Substitutions in a minibinder against a DUF402 domain-containing protein

The binder covers a patch of strands and loops on a DUF402 domain-containing protein from Micromonosporaceae. This surface combines a cluster of acidic side chains, a pair of strand arginines and a loop rich in aromatic residues. All structures and binding outcomes here are predictions, with no affinity measurements behind them.

Target sequence: MDRVELMLRKYDGRPHRRVTGTLLGDDDHGTWIGTPRGTLVRYSYGWRRLERTRHDAVRLLPRDAWWIAMFTAEPSRSEIYCDVTTPPERTGPSQFTVIDLDIDVMRLRPGSRVVVDDEDEFEHHRRRFNYPDDVVKAAEEAAKTLRTALSDGSEPFATHYRSWLAH

Starting binder, 75 residues: SSSASSSASSPVVRRIVRRKFRRLLGRDPSPAELDAFAAAFPDDPRLAYRQIKDKARDGVLDESSKAFLALVRRR

This is the structural model for those sequences.
Amino acid sequence: MDRVELMLRKYDGRPHRRVTGTLLGDDDHGTWIGTPRGTLVRYSYGWRRLERTRHDAVRLLPRDAWWIAMFTAEPSRSEIYCDVTTPPERTGPSQFTVIDLDIDVMRLRPGSRVVVDDEDEFEHHRRRFNYPDDVVKAAEEAAKTLRTALSDGSEPFATHYRSWLAH
Amino acid sequence: SSSASSSASSPVVRRIVRRKFRRLLGRDPSPAELDAFAAAFPDDPRLAYRQIKDKARDGVLDESSKAFLALVRRR
Repeated sequence: MDRVELMLRKYDGRPHRRVTGTLLGDDDHGTWIGTPRGTLVRYSYGWRRLERTRHDAVRLLPRDAWWIAMFTAEPSRSEIYCDVTTPPERTGPSQFTVIDLDIDVMRLRPGSRVVVDDEDEFEHHRRRFNYPDDVVKAAEEAAKTLRTALSDGSEPFATHYRSWLAH
Repeated sequence: SSSASSSASSPVVRRIVRRKFRRLLGRDPSPAELDAFAAAFPDDPRLAYRQIKDKARDGVLDESSKAFLALVRRR
């Protein structure tokens, strides 16, 4: 079993949360990580800092895109949950790291309604952490791309993810 | 009303918790869940919102397991 950690950080580099999953493999879309029910999640803040997931999901780490995606099996209300992030980087033999840039784009069950959330949190943090102009531009473009791709059913968001999620 | 909150929590935090549970989980928080989040973030609605989002996204709040509800009620 190929254990892998996904480290999600805030822009100032502080750890935010860590997900311990299984490396499933790579394809043209990127690296796929299995996070089945019981996957360990550690939070570096707040209430109940060590948890286990209650649903089966897989996560996609694209190679040069400014987002990550999570595809969740029924009966989860979330069908697809995308975070706008810096491009995923392999930062160790069994570790990937992203910086969370606040904007989320989701597709929800039932009806596959697409929702964009936390644009106001992005505006707050871009000022507080002084996001460089190229980071701001990339994050805004990623949010626009995700909104379109989730809405029109572009791959891997239409059907391709299902073979990974079924495994 | 003097309805029971197990902590001195902000009405703003409670409103945010209810809204985010409905959006991401399709349900209201239980009284125990509401009290736990309000107690953890009494004066920081932004951080409460962030942790609800992170936990809901990660599937640790999906389906109220007996273990989760028991721990929330113990504080």

The binder's third helix supplies most of the contacts. Each variant is built on and compared with the reference, the best design so far. Substitutions always refer to the binder.

1. L25D, L47V, R57W and D62K together bring a large predicted loss. In the reference, R57 on helix 3 forms salt bridges with target D83 and D104, which tryptophan cannot do. The variant has no reliable pose, so the responsible substitution is unknown.

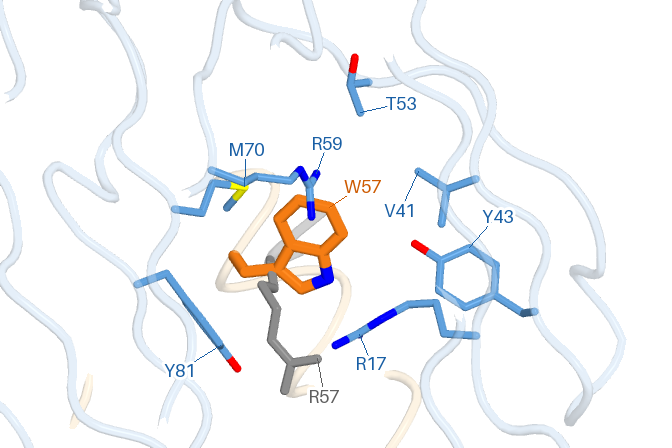
R57W near target R17, R59 and Y81, with the old side chain gray, the new one orange and target residues blue. Dashes in these pictures mark polar contacts in a single prediction; the text counts only contacts that most of the models share.

2. With L24D, D58E, V60P and D62E, predicted binding is greatly reduced. Binder L24 had rested on target M106, D58 had paired with target R17 and R59, and V60 had lain against target E51 and T53. No dependable pose emerges to show which disruption matters.

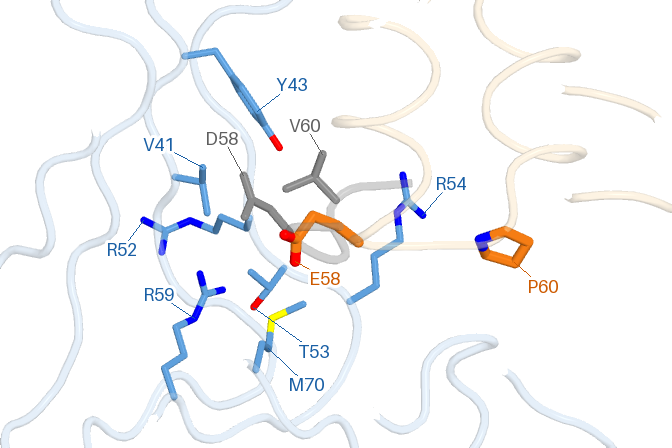
D58E and V60P with target V41, Y43, T53 and R59.

3. K55E is predicted to be damaging. This helix 3 lysine forms a salt bridge with target E51, packs on target Y43 and W47, and hydrogen-bonds to the backbone of target W47 and R48. Glutamate keeps no stable contact, probably because it offers neither positive charge nor a hydrogen-bond donor.

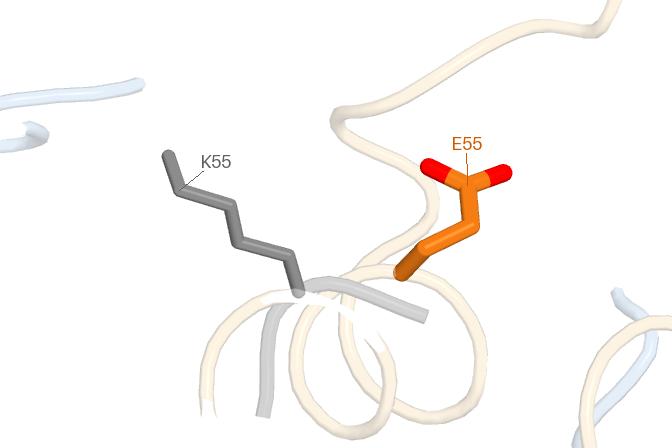
K55E, with the old binder laid onto the new pose and no target residue close enough to draw.

4. Y49R improves predicted binding and enters the reference. The helix 3 tyrosine had hydrogen-bonded to target D118, whereas arginine forms salt bridges with target D118, D120 and E121. A long, positive side chain plausibly complements this acidic cluster.

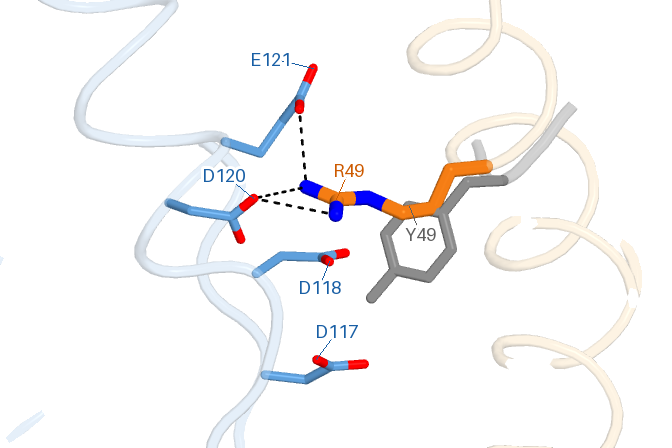
Y49R with target D117, D118, D120 and E121.

5. The variant carrying R23K, Q51T, D58I and D62N underperforms in silico. Isoleucine gives up D58's salt bridges with target R17 and R59, and threonine loses Q51's hydrogen bonds to the target backbone. The pose shifts, and helix 2 loses contacts with target W47. Any of these could contribute.

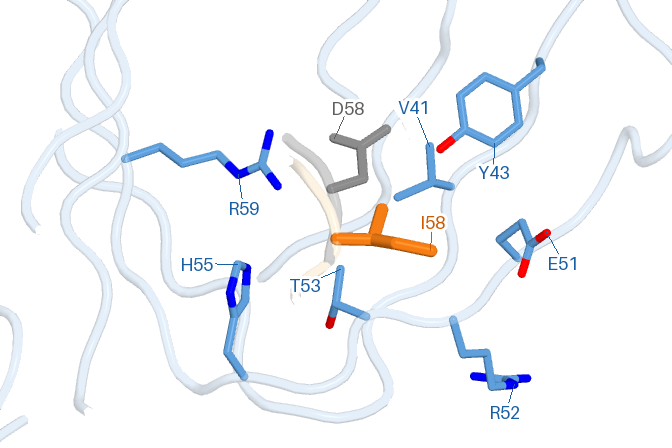
D58I with target V41, Y43, E51, T53 and R59.

6. Q51F is predicted to be tolerated but is not kept. The helix 3 glutamine hydrogen-bonds to the backbone of target Y45 and W47, while phenylalanine only grazes those residues. The bonds seem dispensable, or new contacts elsewhere compensate.

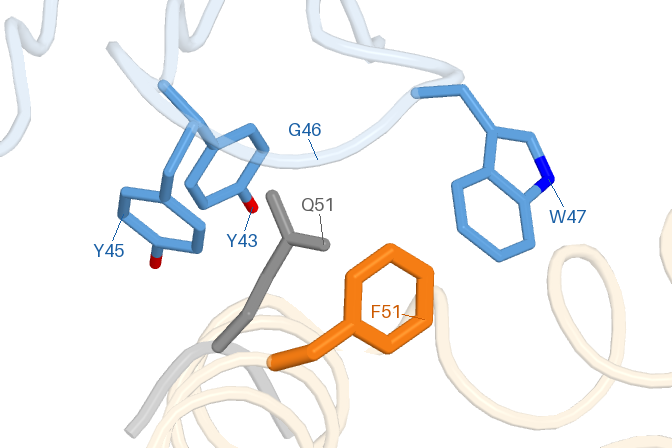
Q51F with target Y43, Y45, G46 and W47.

7. F41Y with D58K is predicted to be very harmful. Binder loop residue 41 moves from target Y45 and G46 to W47. K58 finds a salt bridge with target E51 but forfeits those with target R17 and R59. Reversing the charge beside these arginines is a likely cause, though it is not tested alone.

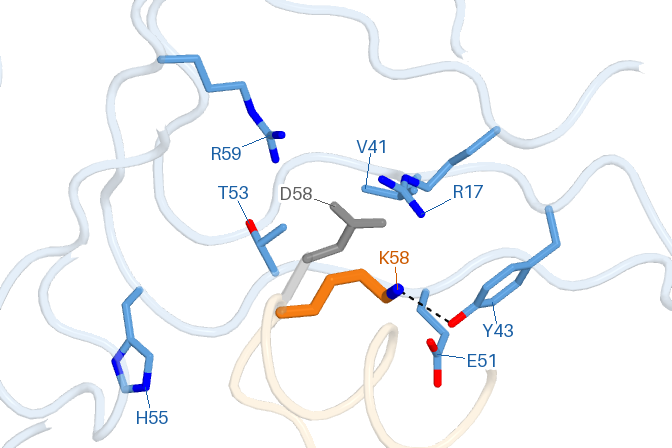
D58K with target R17, Y43, E51 and R59.

8. L24F and A40Y produce a predicted loss. On helix 1, F24 extends its packing from target M106 to S78 and Y81, and on helix 2, Y40 still meets target W47. However, binder K20 and R23 lose contacts around target V116, D117 and D118. The added bulk may disturb these neighbours.

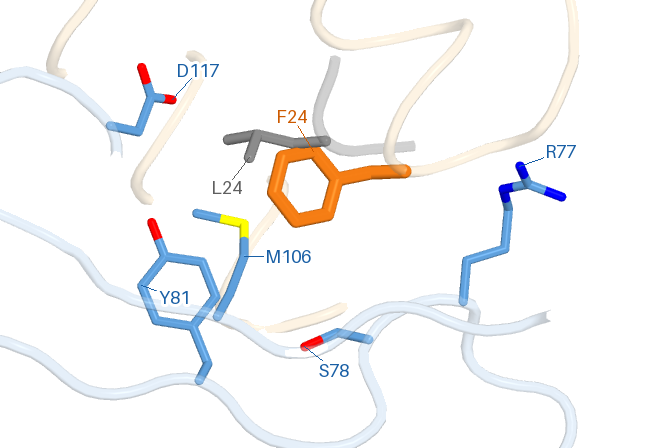
L24F with target S78, Y81 and M106.

9. A36V and R57K leave predicted binding unchanged, and the reference stays. V36 rests on target W47 as alanine did. K57 retains the salt bridges with target D83 and D104 while losing that with D100, suggesting that either basic side chain can serve.

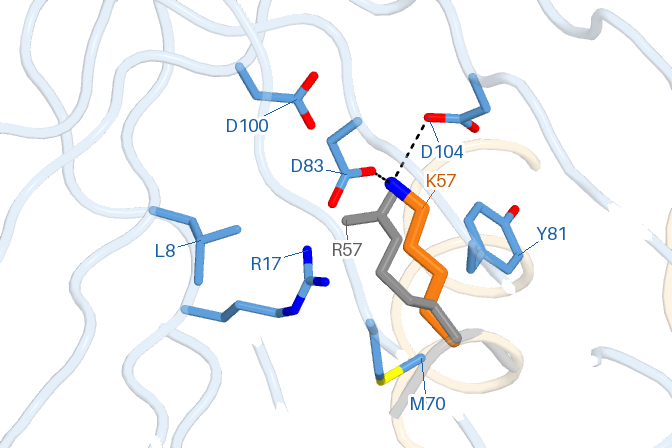
R57K with target Y81, D83, D100 and D104.

10. F37Y with F68H outperforms the reference in silico and replaces it. On helix 2, Y37 packs against target W47 just as phenylalanine did, and binder loop residue 68 has no lasting contact before or after. Nearby packing adjusts, but the contacts do not explain the gain.

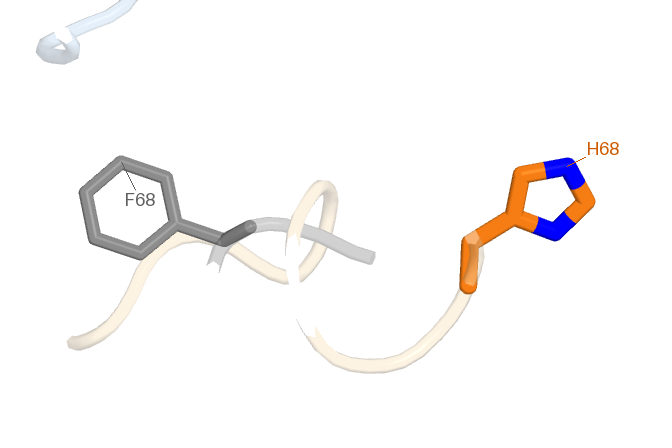
F68H, with the old binder laid onto the new pose and no target residue within drawing range.

11. K55Q reduces predicted binding. Glutamine still packs on target Y43 but loses the salt bridge with target E51 and the hydrogen bonds to the W47 and R48 backbone. Since neutral and acidic replacements both fall short, lysine's charged tip appears important.

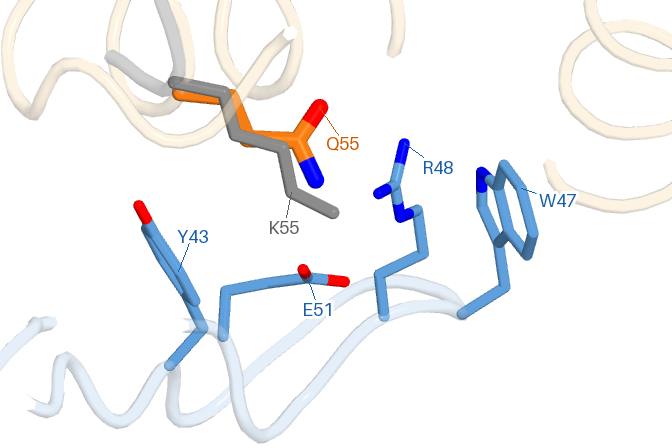
K55Q with target Y43, W47, R48 and E51.

12. K20Q, A36G, R50Q and H68F give a predicted gain, and this variant becomes the reference. On helix 3, R50 had placed a positive charge near target K10, and neutral Q50 now packs against that lysine. Q20 surrenders salt bridges with target D117 and D118, while binder R23 gains one with D118 and K53 one with D117. G36 only brushes target W47, and the restored F68 has no steady contact. Relief of repulsion is plausible, but no substitution can be credited alone.

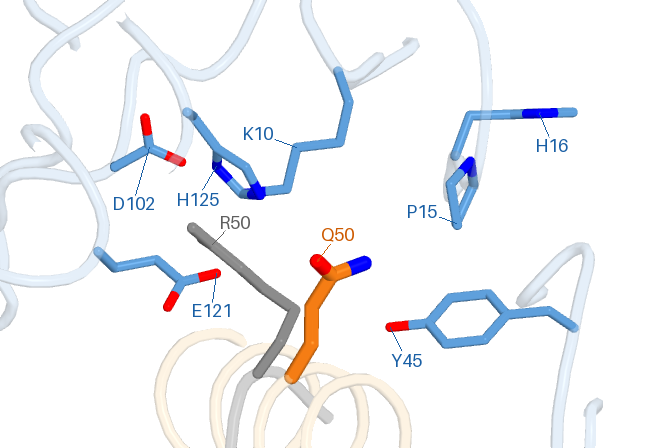
R50Q with target K10, P15, H16, Y45 and E121.

13. G26S is predicted to be harmless. In the loop after helix 1, serine hydrogen-bonds to target R77, which glycine scarcely reached. Water may satisfy such a peripheral group equally well, and the substitution is not retained.

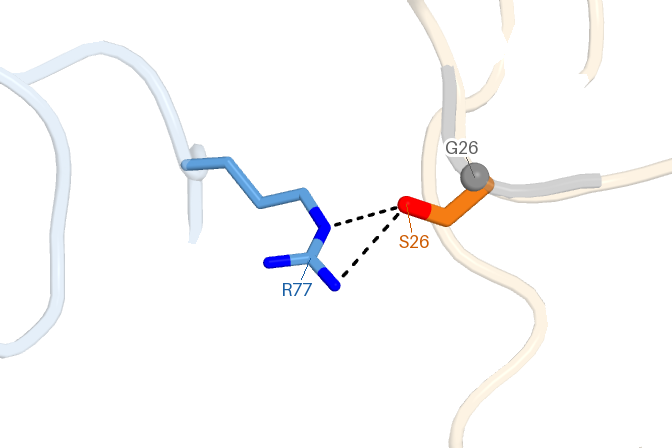
G26S with target R77.

14. Predicted binding is unchanged by F68I. Neither side chain holds a contact with the target, which probably explains the indifference. The reference keeps F68.

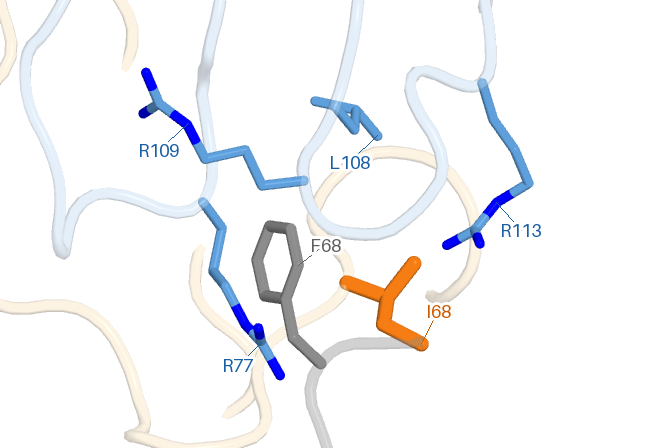
F68I with target R77, L108, R109 and R113.

15. A32E, R49Y, V72I and R75Q are together predicted to be tolerated, and none is adopted. Y49 trades salt bridges with target D118 and E121 for packing and a hydrogen bond to D118, and Q75 loses a salt bridge with target D117. E32 gains packing on target W47, and I72 skims target R113. Either these effects offset one another or R49 matters less in this background.

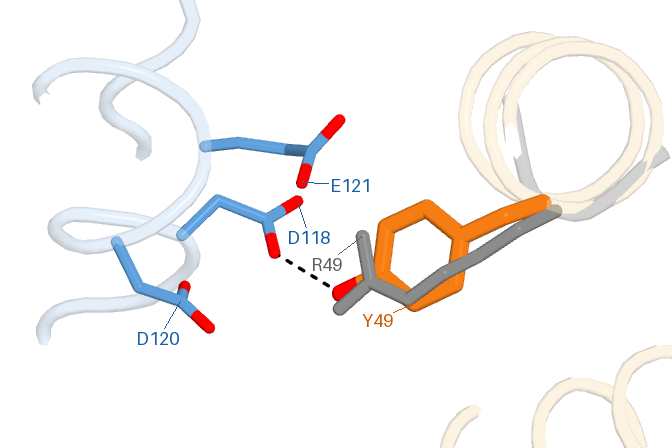
R49Y with target D118, D120 and E121.

16. L24M brings neither a predicted gain nor a loss, so the reference stands. Leucine at this helix 1 position now makes only glancing contact with target R77 and D117, and methionine is similarly marginal beside target Y81 and D117.

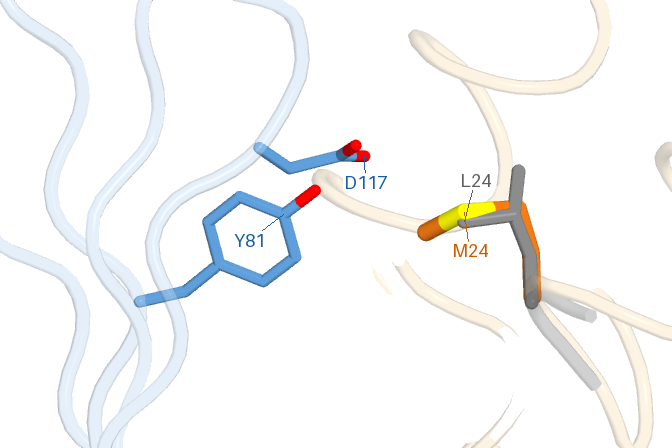
L24M with target Y81 and D117.

The best design overall is variant 12, which differs from the start by K20Q, A36G, F37Y, Y49R and R50Q. Its predicted binding is greatly improved, and its interface is modelled with confidence.

Final binder: SSSASSSASSPVVRRIVRRQFRRLLGRDPSPAELDGYAAAFPDDPRLARQQIKDKARDGVLDESSKAFLALVRRR

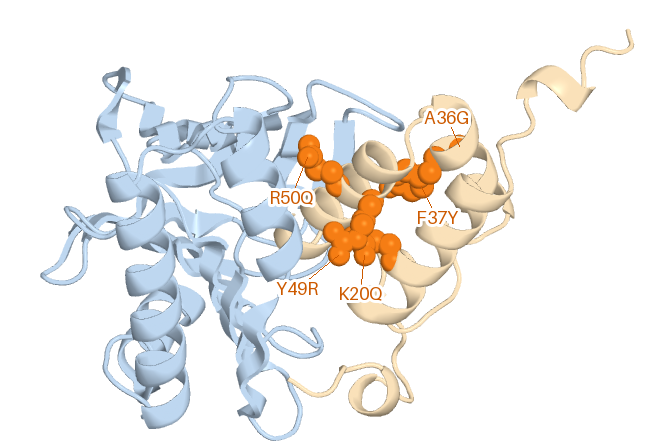
The final complex, with the target pale blue, the binder pale orange and side chains that differ from the start as orange spheres.

The predictions favor a binder whose third helix matches the target's charges locally. Basic side chains at binder positions 23, 46, 49, 53 and 57 face the acidic stretch of target D83, D100, D104, D117, D118 and E121. Arginine at 49 helps as a single substitution, although tyrosine is tolerated in a later combination, and lysine appears acceptable at 57. Binder D54 pairs with target R17, and D58 with R17 and R59. Lysine at 55, facing target E51, has the clearest support, and a neutral residue at 50 seems to suit target K10. Binder Y37, A40 and F41 supply nonpolar packing against the target's Y45–W47 loop.

The predictions argue against removing the positive charge at 55. On the weaker evidence of combined substitutions, they also discourage replacing D58 or enlarging positions 24 and 40 together. The substitutions tested singly at peripheral positions 26 and 68 offer no predicted advantage.